Sequence variants of a nanobody designed against an Eggerthellaceae ABC transporter

The target is an ABC transporter from Eggerthellaceae, or possibly one domain of it.

Target sequence: MESEHARAECTPYISAQGLGLRTYAGYVYRDVDVDARKSEVTAVRGRNGSGKTALLLTLAGRMKPTAGTLRVGGFELPRERAKAERHVGLGLFKGLNDLQENLSAARAAQAEFELHGLDSRRESADYLRAWGLADVMEIRVKDLTSEKLAQLGIALAFVGEPDAVAVDDVEDQLTTSQSRGLMELLSRAAREHDAAVVVGVVERELACRADACVYVAKEGE

Starting nanobody, numbered sequentially along the chain: EVQLVESGGGLVQPGGSLRLSCAASGFSLRFYATSWVRQAPGKGLEWIGRIASKGRTDYNPSLKSLVTISRDNSKNTLYLQMNSLRAEDTATYYCATRDLSSSSEDEFDYWGQGTTVTVSS

This is the structural model for those sequences.
Amino acid sequence: MESEHARAECTPYISAQGLGLRTYAGYVYRDVDVDARKSEVTAVRGRNGSGKTALLLTLAGRMKPTAGTLRVGGFELPRERAKAERHVGLGLFKGLNDLQENLSAARAAQAEFELHGLDSRRESADYLRAWGLADVMEIRVKDLTSEKLAQLGIALAFVGEPDAVAVDDVEDQLTTSQSRGLMELLSRAAREHDAAVVVGVVERELACRADACVYVAKEGE
Amino acid sequence: EVQLVESGGGLVQPGGSLRLSCAASGFSLRFYATSWVRQAPGKGLEWIGRIASKGRTDYNPSLKSLVTISRDNSKNTLYLQMNSLRAEDTATYYCATRDLSSSSEDEFDYWGQGTTVTVSS
């Protein structure tokens, strides 16, 4: 039983029906249904270029669909988007929220704590240790391995204790073993933080490690 | 240095109550899921329950009616309240936690030394 009287109902935290996004160049994604539940990982699977990133940003309240219905934490999007997005953390989305290259991992965490009004000096180091990042605290973002950078991006997404987290990629420049490790980390984090996690994946094996999976095809597939 | 130190054990009569404490140092409990575990003499480890970083508690179903786990983040201290104690509750009680990145899902990275509870008339 949850001690904080959190809603223990089977209602998904993120619920989307018939989502579509159409641009002048065609559909980015279409006819997508998603139910993402707290304490679970939902994989958004598709080939590179299939609209996974756009769909993840849509589910996170950062992008408007052109069709369908979307609810996040009881908020109707796009009408209540500003309210919903406060409850959804983002991992690293390349080109959108890149960390500053010359900051150390410790300084990046401090900056994230400050954005949330938290005590950055004492608590950010304890936070990174809990996420297995103690050994890279003084390493600059540009000098992190791809695995540690992905891990740091995921850790920073949880700083504000969101109800949901969207993670764009756990595969780029990673070995299969490293990607599996990140999927396992997301599963643990979803449970420990009681958060609904949505994550973009390409490989079927990785999607099968999630609690649920949604497929996104390129237009004409 | 990461440390967990349990206290509050001792001799208690059957039917009695006891509150154990686990003081943490070298890290902040608010960022860890932390468990209580016990080991009766000659027996294996028995998981009692845990409190997650967001404050949700989960309990061993066989012990759920007898125990309550709470945490005081300002004191960096975890508590185990035990009621209606019986002789079979005689054990060494440990608090334990792990890093989120640990690959050993069923094992804890950090353990206290334990505090002994003896239930006897």
């Amino acid at each position: 039983m949850e001690s904080e009287h959190a809603r223990a109902e089977c209602t998904p935290y993120i619920s989307a029906q018939g989502l579509g996004l159409r641009t002048y160049a065609g559909y980015v994604y279409r006819d997508v249904d998603v139910d993402a539940r707290k304490s679970e990982v939902t994989a958004v699977r598709g080939r590179n270029g299939s609209g996974k990133t756009a769909l993840l940003l849509t589910l996170a309240g950062r992008m408007k669909p052109t069709a369908g219905t979307l609810r996040v934490g009881g908020f109707e999007l796009p009408r209540e988007r500003a309210k919903a997005e406060r409850h959804v953390g983002l991992g690293l989305f390349k080109g959108l929220n890149d960390l500053q290259e010359n900051l150390s991992a410790a300084r990046a965490a401090q900056a994230e704590f400050e954005l949330h009004g938290l005590d950055s000096r004492r608590e950010s180091a304890d936070y990174l240790r809990a996420w297995g990042l103690a050994d890279v605290m003084e390493i600059r973002v540009k000098d992190l391995t791809s695995e540690k950078l992905a891990q740091l991006g995921i850790a920073l997404a949880f700083v504000g204790e969101p109800d949901a987290v969207a993670v764009d990629d756990v595969e780029d420049q990673l070995t299969t073993s490293q990607s599996r490790g990140l999927m396992e980390l997301l599963s643990r984090a979803a449970r420990e933080h009681d958060a609904a996690v949505v994550v973009g994946v390409v490989e079927r094996e990785l999607a099968c490690r999630a609690d649920a999976c949604v497929y996104v095809a390129k237009e004409g597939e | 240095e990461v440390q967990l130190v349990e206290s509050g054990g001792g001799l208690v009569q059957p039917g009695g109550s006891l509150r154990l404490s686990c003081a943490a140092s070298g890290f902040s409990l608010r960022f860890y899921a932390t468990s209580w575990v016990r080991q009766a003499p000659g027996k294996g480890l028995e998981w009692i329950g845990r409190i997650a970083s967001k404050g949700r508690t989960d309990y061993n179903p066989s012990l759920k009616s007898l125990v309550t786990i709470s945490r005081d983040n300002s004191k960096n201290t975890l508590y185990l309240q035990m009621n209606s104690l019986r002789a079979e509750d005689t054990a060494t009680y440990y608090c334990a936690t792990r890093d989120l990145s640990s690959s050993s899902e069923d094992e804890f990275d950090y353990w206290g030394q334990g505090t002994t509870v003896t239930v006897s008339s």

All structures and binding outcomes described here are computational predictions, and none has been measured in an experiment.

The first variant carries K54→H in the nanobody's CDR2. Its predicted interface is less stable than that of the starting design, which is the template until a variant outranks it. In the template, K54 forms a salt bridge with target D163, hydrogen bonds to the target backbone at P162 and H193, and lies against E161 and H193. Histidine is shorter and mostly uncharged, so it probably cannot serve this acidic patch as lysine does, although the variant's position on the target is too uncertain to confirm this.

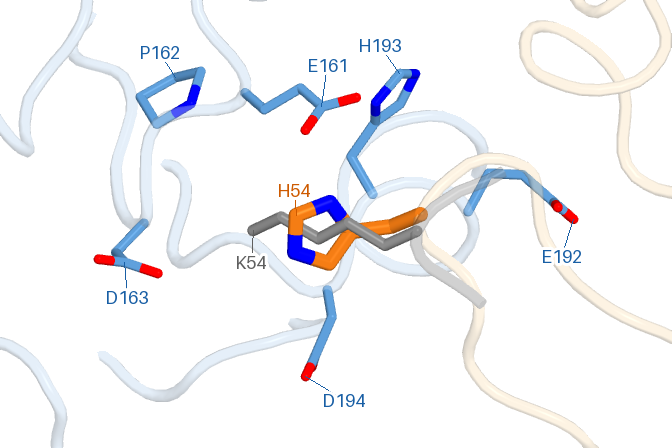
The K54→H site, with the old side chain in gray, the new one in orange, and target residues including E161, D163 and H193 in blue. Throughout, dashed lines are the polar contacts of just the one model drawn; some don't hold up in repeat predictions, and the text doesn't count them.

Under A33→K, in CDR1, the interface is expected to become much weaker. A33 only grazes target E192, and with lysine there the nanobody has no reliable placement. A positive charge beside a glutamate looks attractive, but the likely difficulty is a lack of room for a long side chain.

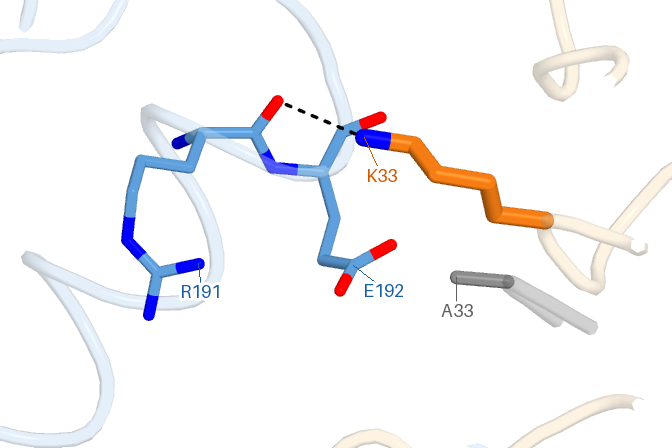
The A33→K site with target R191 and E192.

The K54→Q variant is predicted to be a weaker binder than the template. No trustworthy arrangement of the complex emerges. Glutamine can donate hydrogen bonds but cannot form the salt bridge to target D163, so this result and the histidine one together suggest that the charge of K54 matters.

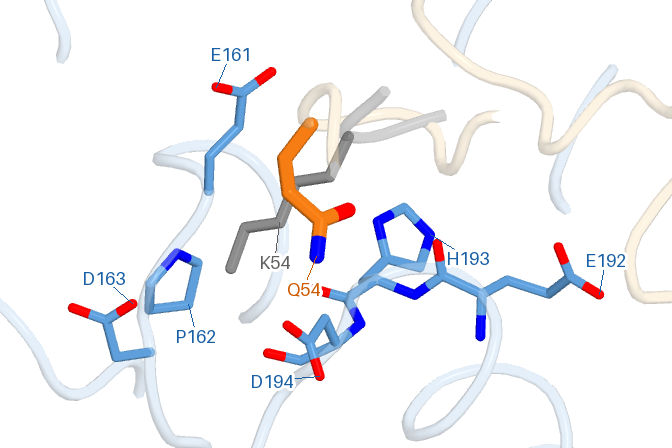
The K54→Q site with target E161 to D163 and E192 to D194.

Computationally, the nanobody carrying S102→Y in CDR3 binds comparably to the template. The backbone of S102 hydrogen bonds to target R188, whereas tyrosine only brushes that residue. Meanwhile, binder D99 comes to rest against target A130. The loss and gain may offset each other, and the mutation is not kept.

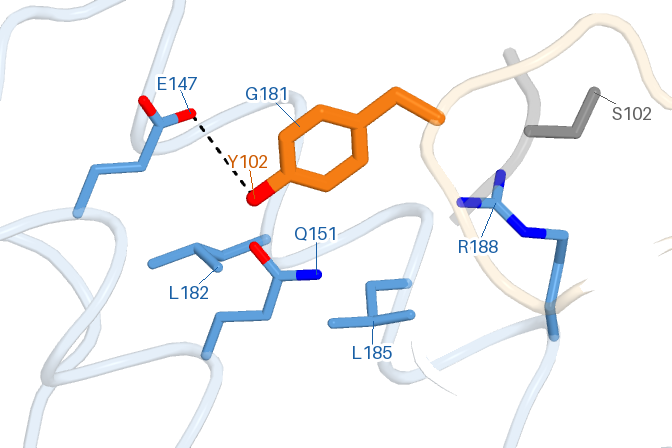
The S102→Y site with target residues including Q151, L185 and R188.

After T57→V + E105→Y, in CDR2 and CDR3, the modelled interface is about as stable as before. Position 57 makes no lasting contact in either form. Tyrosine at 105 gives up the salt bridge to target R188, and binder S102 also loses its bond to that arginine. Binder S28 and F31 stop packing against target D126, while K54 and K56's neighbourhood in CDR2 tightens on target D194, with a new backbone hydrogen bond from K54 and new packing from the arginine at 56. The E105 salt bridge thus seems dispensable in this combination, and the template is unchanged.

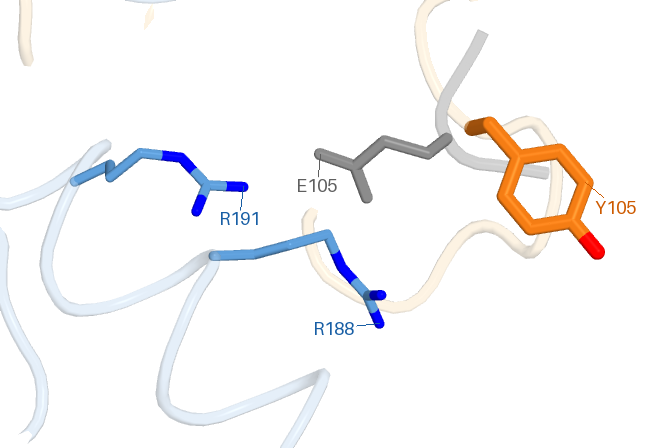
The E105→Y site with target R188 and R191.

With S101→E, in CDR3, the interface is predicted to become far weaker. S101 lightly touches target A130, W131, G132, Q151, L185 and R188, but the glutamate variant cannot be placed with confidence. Despite the nearby arginine, this closely surrounded position probably cannot accommodate a larger, charged side chain.

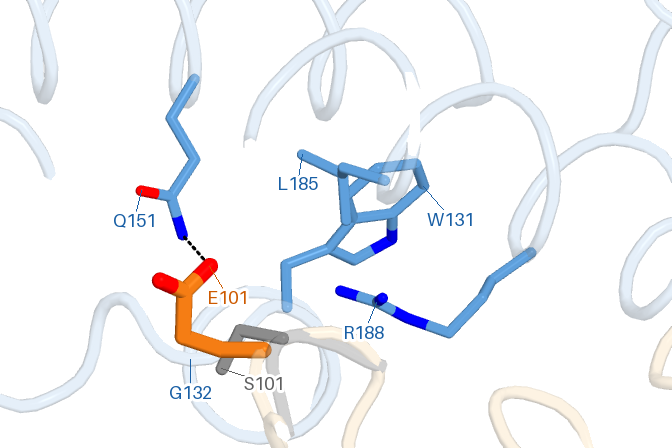
The S101→E site with target W131, G132, Q151, L185 and R188.

The R50→H + D99→G variant, altered in CDR2 and CDR3, is essentially no different from the template in predicted binding. The salt bridge from R50 to target E192 dwindles to a marginal contact, and position 99 still only skims target A130. Binder R30 gains a salt bridge to target E161 as R56 loses its own to target D194. K54 loses its hydrogen bond to target H193, and the backbone bond to target R188 passes from S102 to S101. These exchanges appear to balance, and neither mutation is carried forward.

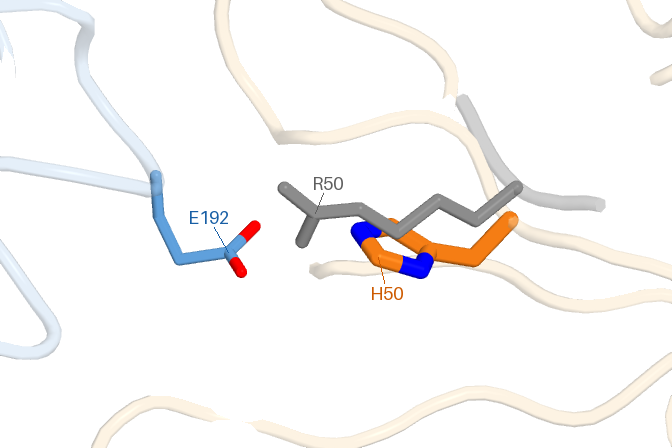
The R50→H site with target E192.

In the computation, the nanobody carrying S102→K binds less favorably than the template. Its placement is uncertain, so the fate of the backbone bond to target R188 is unknown. Because tyrosine is tolerated here, size alone is an unlikely cause, and repulsion between the lysine and that arginine is more plausible.

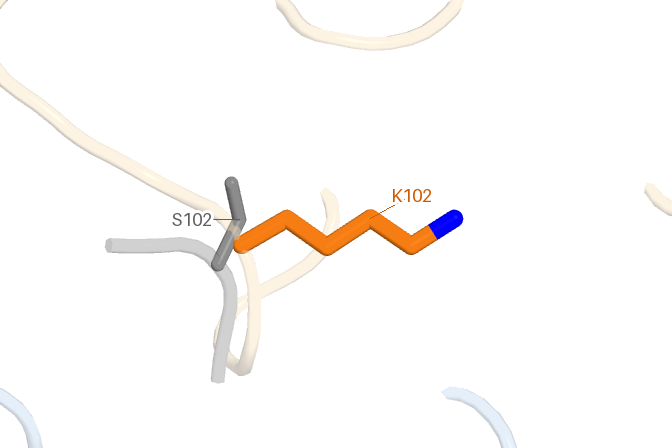
The S102→K site, with no target residue near enough to be drawn.

The interface after S28→E, in CDR1, is predicted to be less stable. S28 sits against target D126 and hydrogen bonds to it, while the variant yields no dependable complex. Glutamate would bring a negative charge toward a target helix bearing both E123 and D126, which probably repels it.

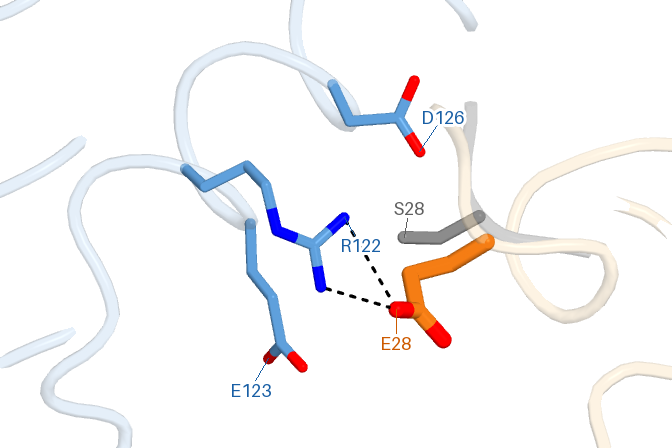
The S28→E site with target R122, E123 and D126.

Under G55→Y, in CDR2, the interface is expected to weaken. G55 has no persistent contact with the target and the variant has no clear binding mode, so contacts do not explain the result. Glycine may permit a loop shape that positions the neighboring K54.

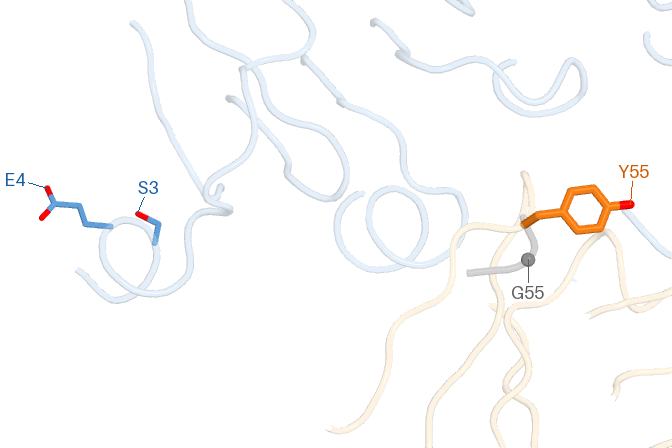
The G55→Y site with target S3 and E4.

The R56→K + L100→V variant, altered in CDR2 and CDR3, is predicted to be a much stronger binder than the template. At position 56, a hydrogen bond to target S39 and a salt bridge to target D194 give way to packing against D194. Valine at 100 keeps leucine's backbone hydrogen bonds to target A130 and R188 and its packing against W131, R188 and A189, and it also reaches target L185. In CDR1, S28 moves its hydrogen bond from target D126 to E123, F31 trades target D126 for L118, and Y32 gains a hydrogen bond to target R129.

The compact, branched valine may seat CDR3 more snugly against the target helices, but the mutations arrive together and neither can be credited alone. This variant becomes the template.

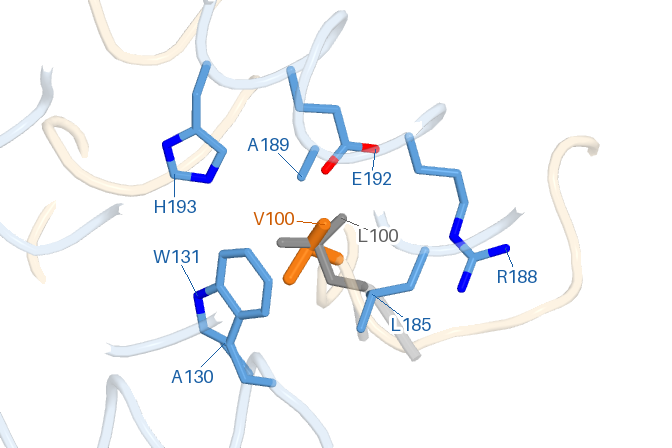
The L100→V site with target residues including A130, W131, L185, R188 and A189.

Computationally, the nanobody that adds S101→G binds favorably compared with the new template. In that template, S101 packs against target W131 and hydrogen bonds to A130, G132 and R188. Glycine retains only the backbone-to-backbone bond with A130. Elsewhere, binder V100 gains packing against target E192 and F31 leaves target L118. Since glutamate at 101 is unfavorable in the earlier template, a close fit may matter more here than side-chain bonding. The mutation joins the template.

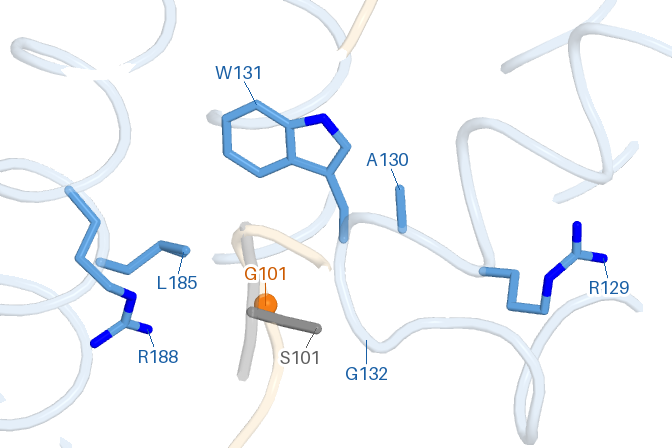
The S101→G site with target R129 to G132, L185 and R188.

After T34→M, in CDR1, the modelled interface is more stable. Neither residue makes a sustained contact with the target, and the only change elsewhere is that binder S53 stops packing against target H193, so the contacts do not account for the gain. Methionine may fill the nanobody's interior better and steady its loops. This mutation is also carried forward.

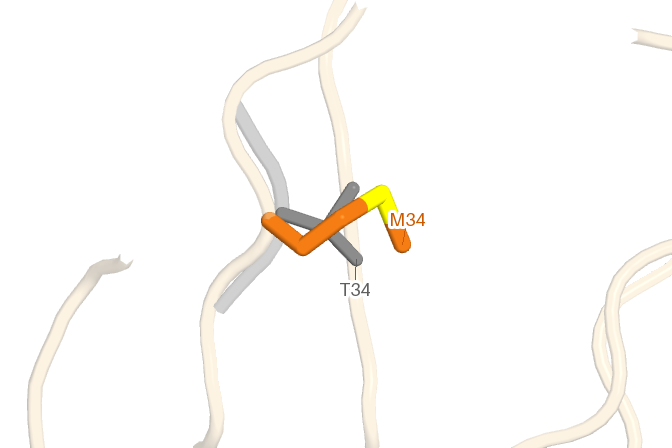
The T34→M site, with no target residue within drawing range.

Under K54→Y, the interface is predicted to become much weaker. In the current template, K54 pairs with target D163 and hydrogen bonds to the target backbone at P162, H193 and D194. With tyrosine, no credible placement is found. Like histidine and glutamine, it lacks lysine's full positive charge, and its ring may also crowd the site. The template keeps lysine.

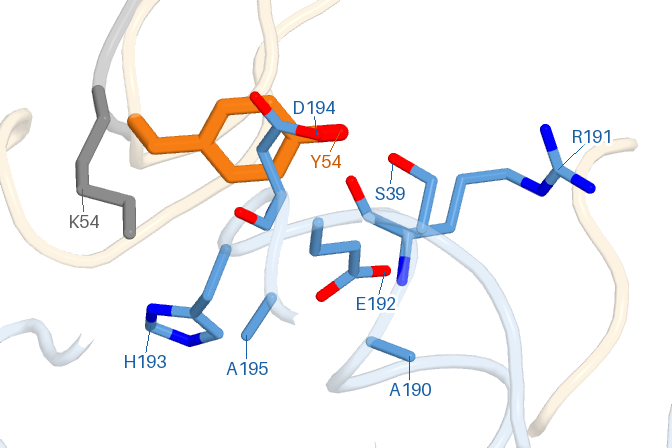
The K54→Y variant laid onto the template's pose, with target residues including S39, E192, H193 and D194.

The best design of the series carries T34→M + R56→K + L100→V + S101→G. It ranks far above the start in predicted binding, and its interface is modelled with confidence.

Final nanobody sequence: EVQLVESGGGLVQPGGSLRLSCAASGFSLRFYAMSWVRQAPGKGLEWIGRIASKGKTDYNPSLKSLVTISRDNSKNTLYLQMNSLRAEDTATYYCATRDVGSSSEDEFDYWGQGTTVTVSS

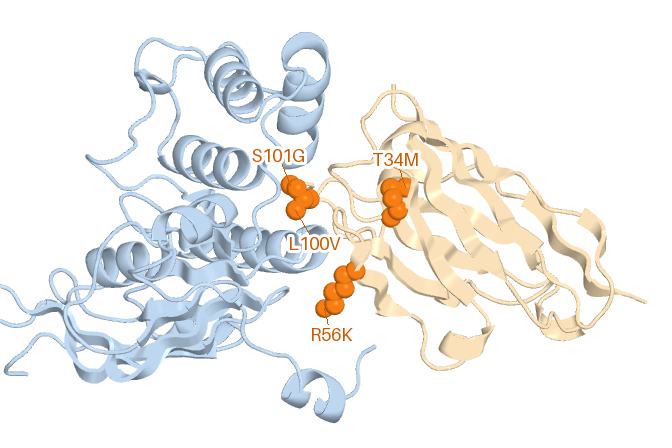
The whole final complex, with the target in pale blue, the nanobody in pale orange, and side chains that differ from the start as orange spheres.

Against this target, the predictions favor lysine at binder position 54, where a slender, positive side chain reaches target D163 and the surrounding backbone. Beside it, S53 hydrogen bonds to target E161, E192 and H193, and K56 meets target S39 and D194. In CDR3, they favor a compact hydrophobic residue at 100 against target W131, R188 and A189, although valine is tested only together with K56. Glycine is preferred at 101, and both CDR3 residues bond to the backbone of target A130. In CDR1, the best design has a small polar S28 at target E123, an aromatic F31 on target F113 and Y127, Y32 on target A130, a small A33 against target E192, and methionine at 34 away from the interface.

The predictions disfavor replacing K54, adding long charged side chains at 33 or 101, and placing glutamate at 28, tyrosine at 55 or lysine at 102. The starting salt bridges from binder positions 50 and 105 appear less important, and an opposite charge nearby on the target is not by itself a reason to add a charged residue.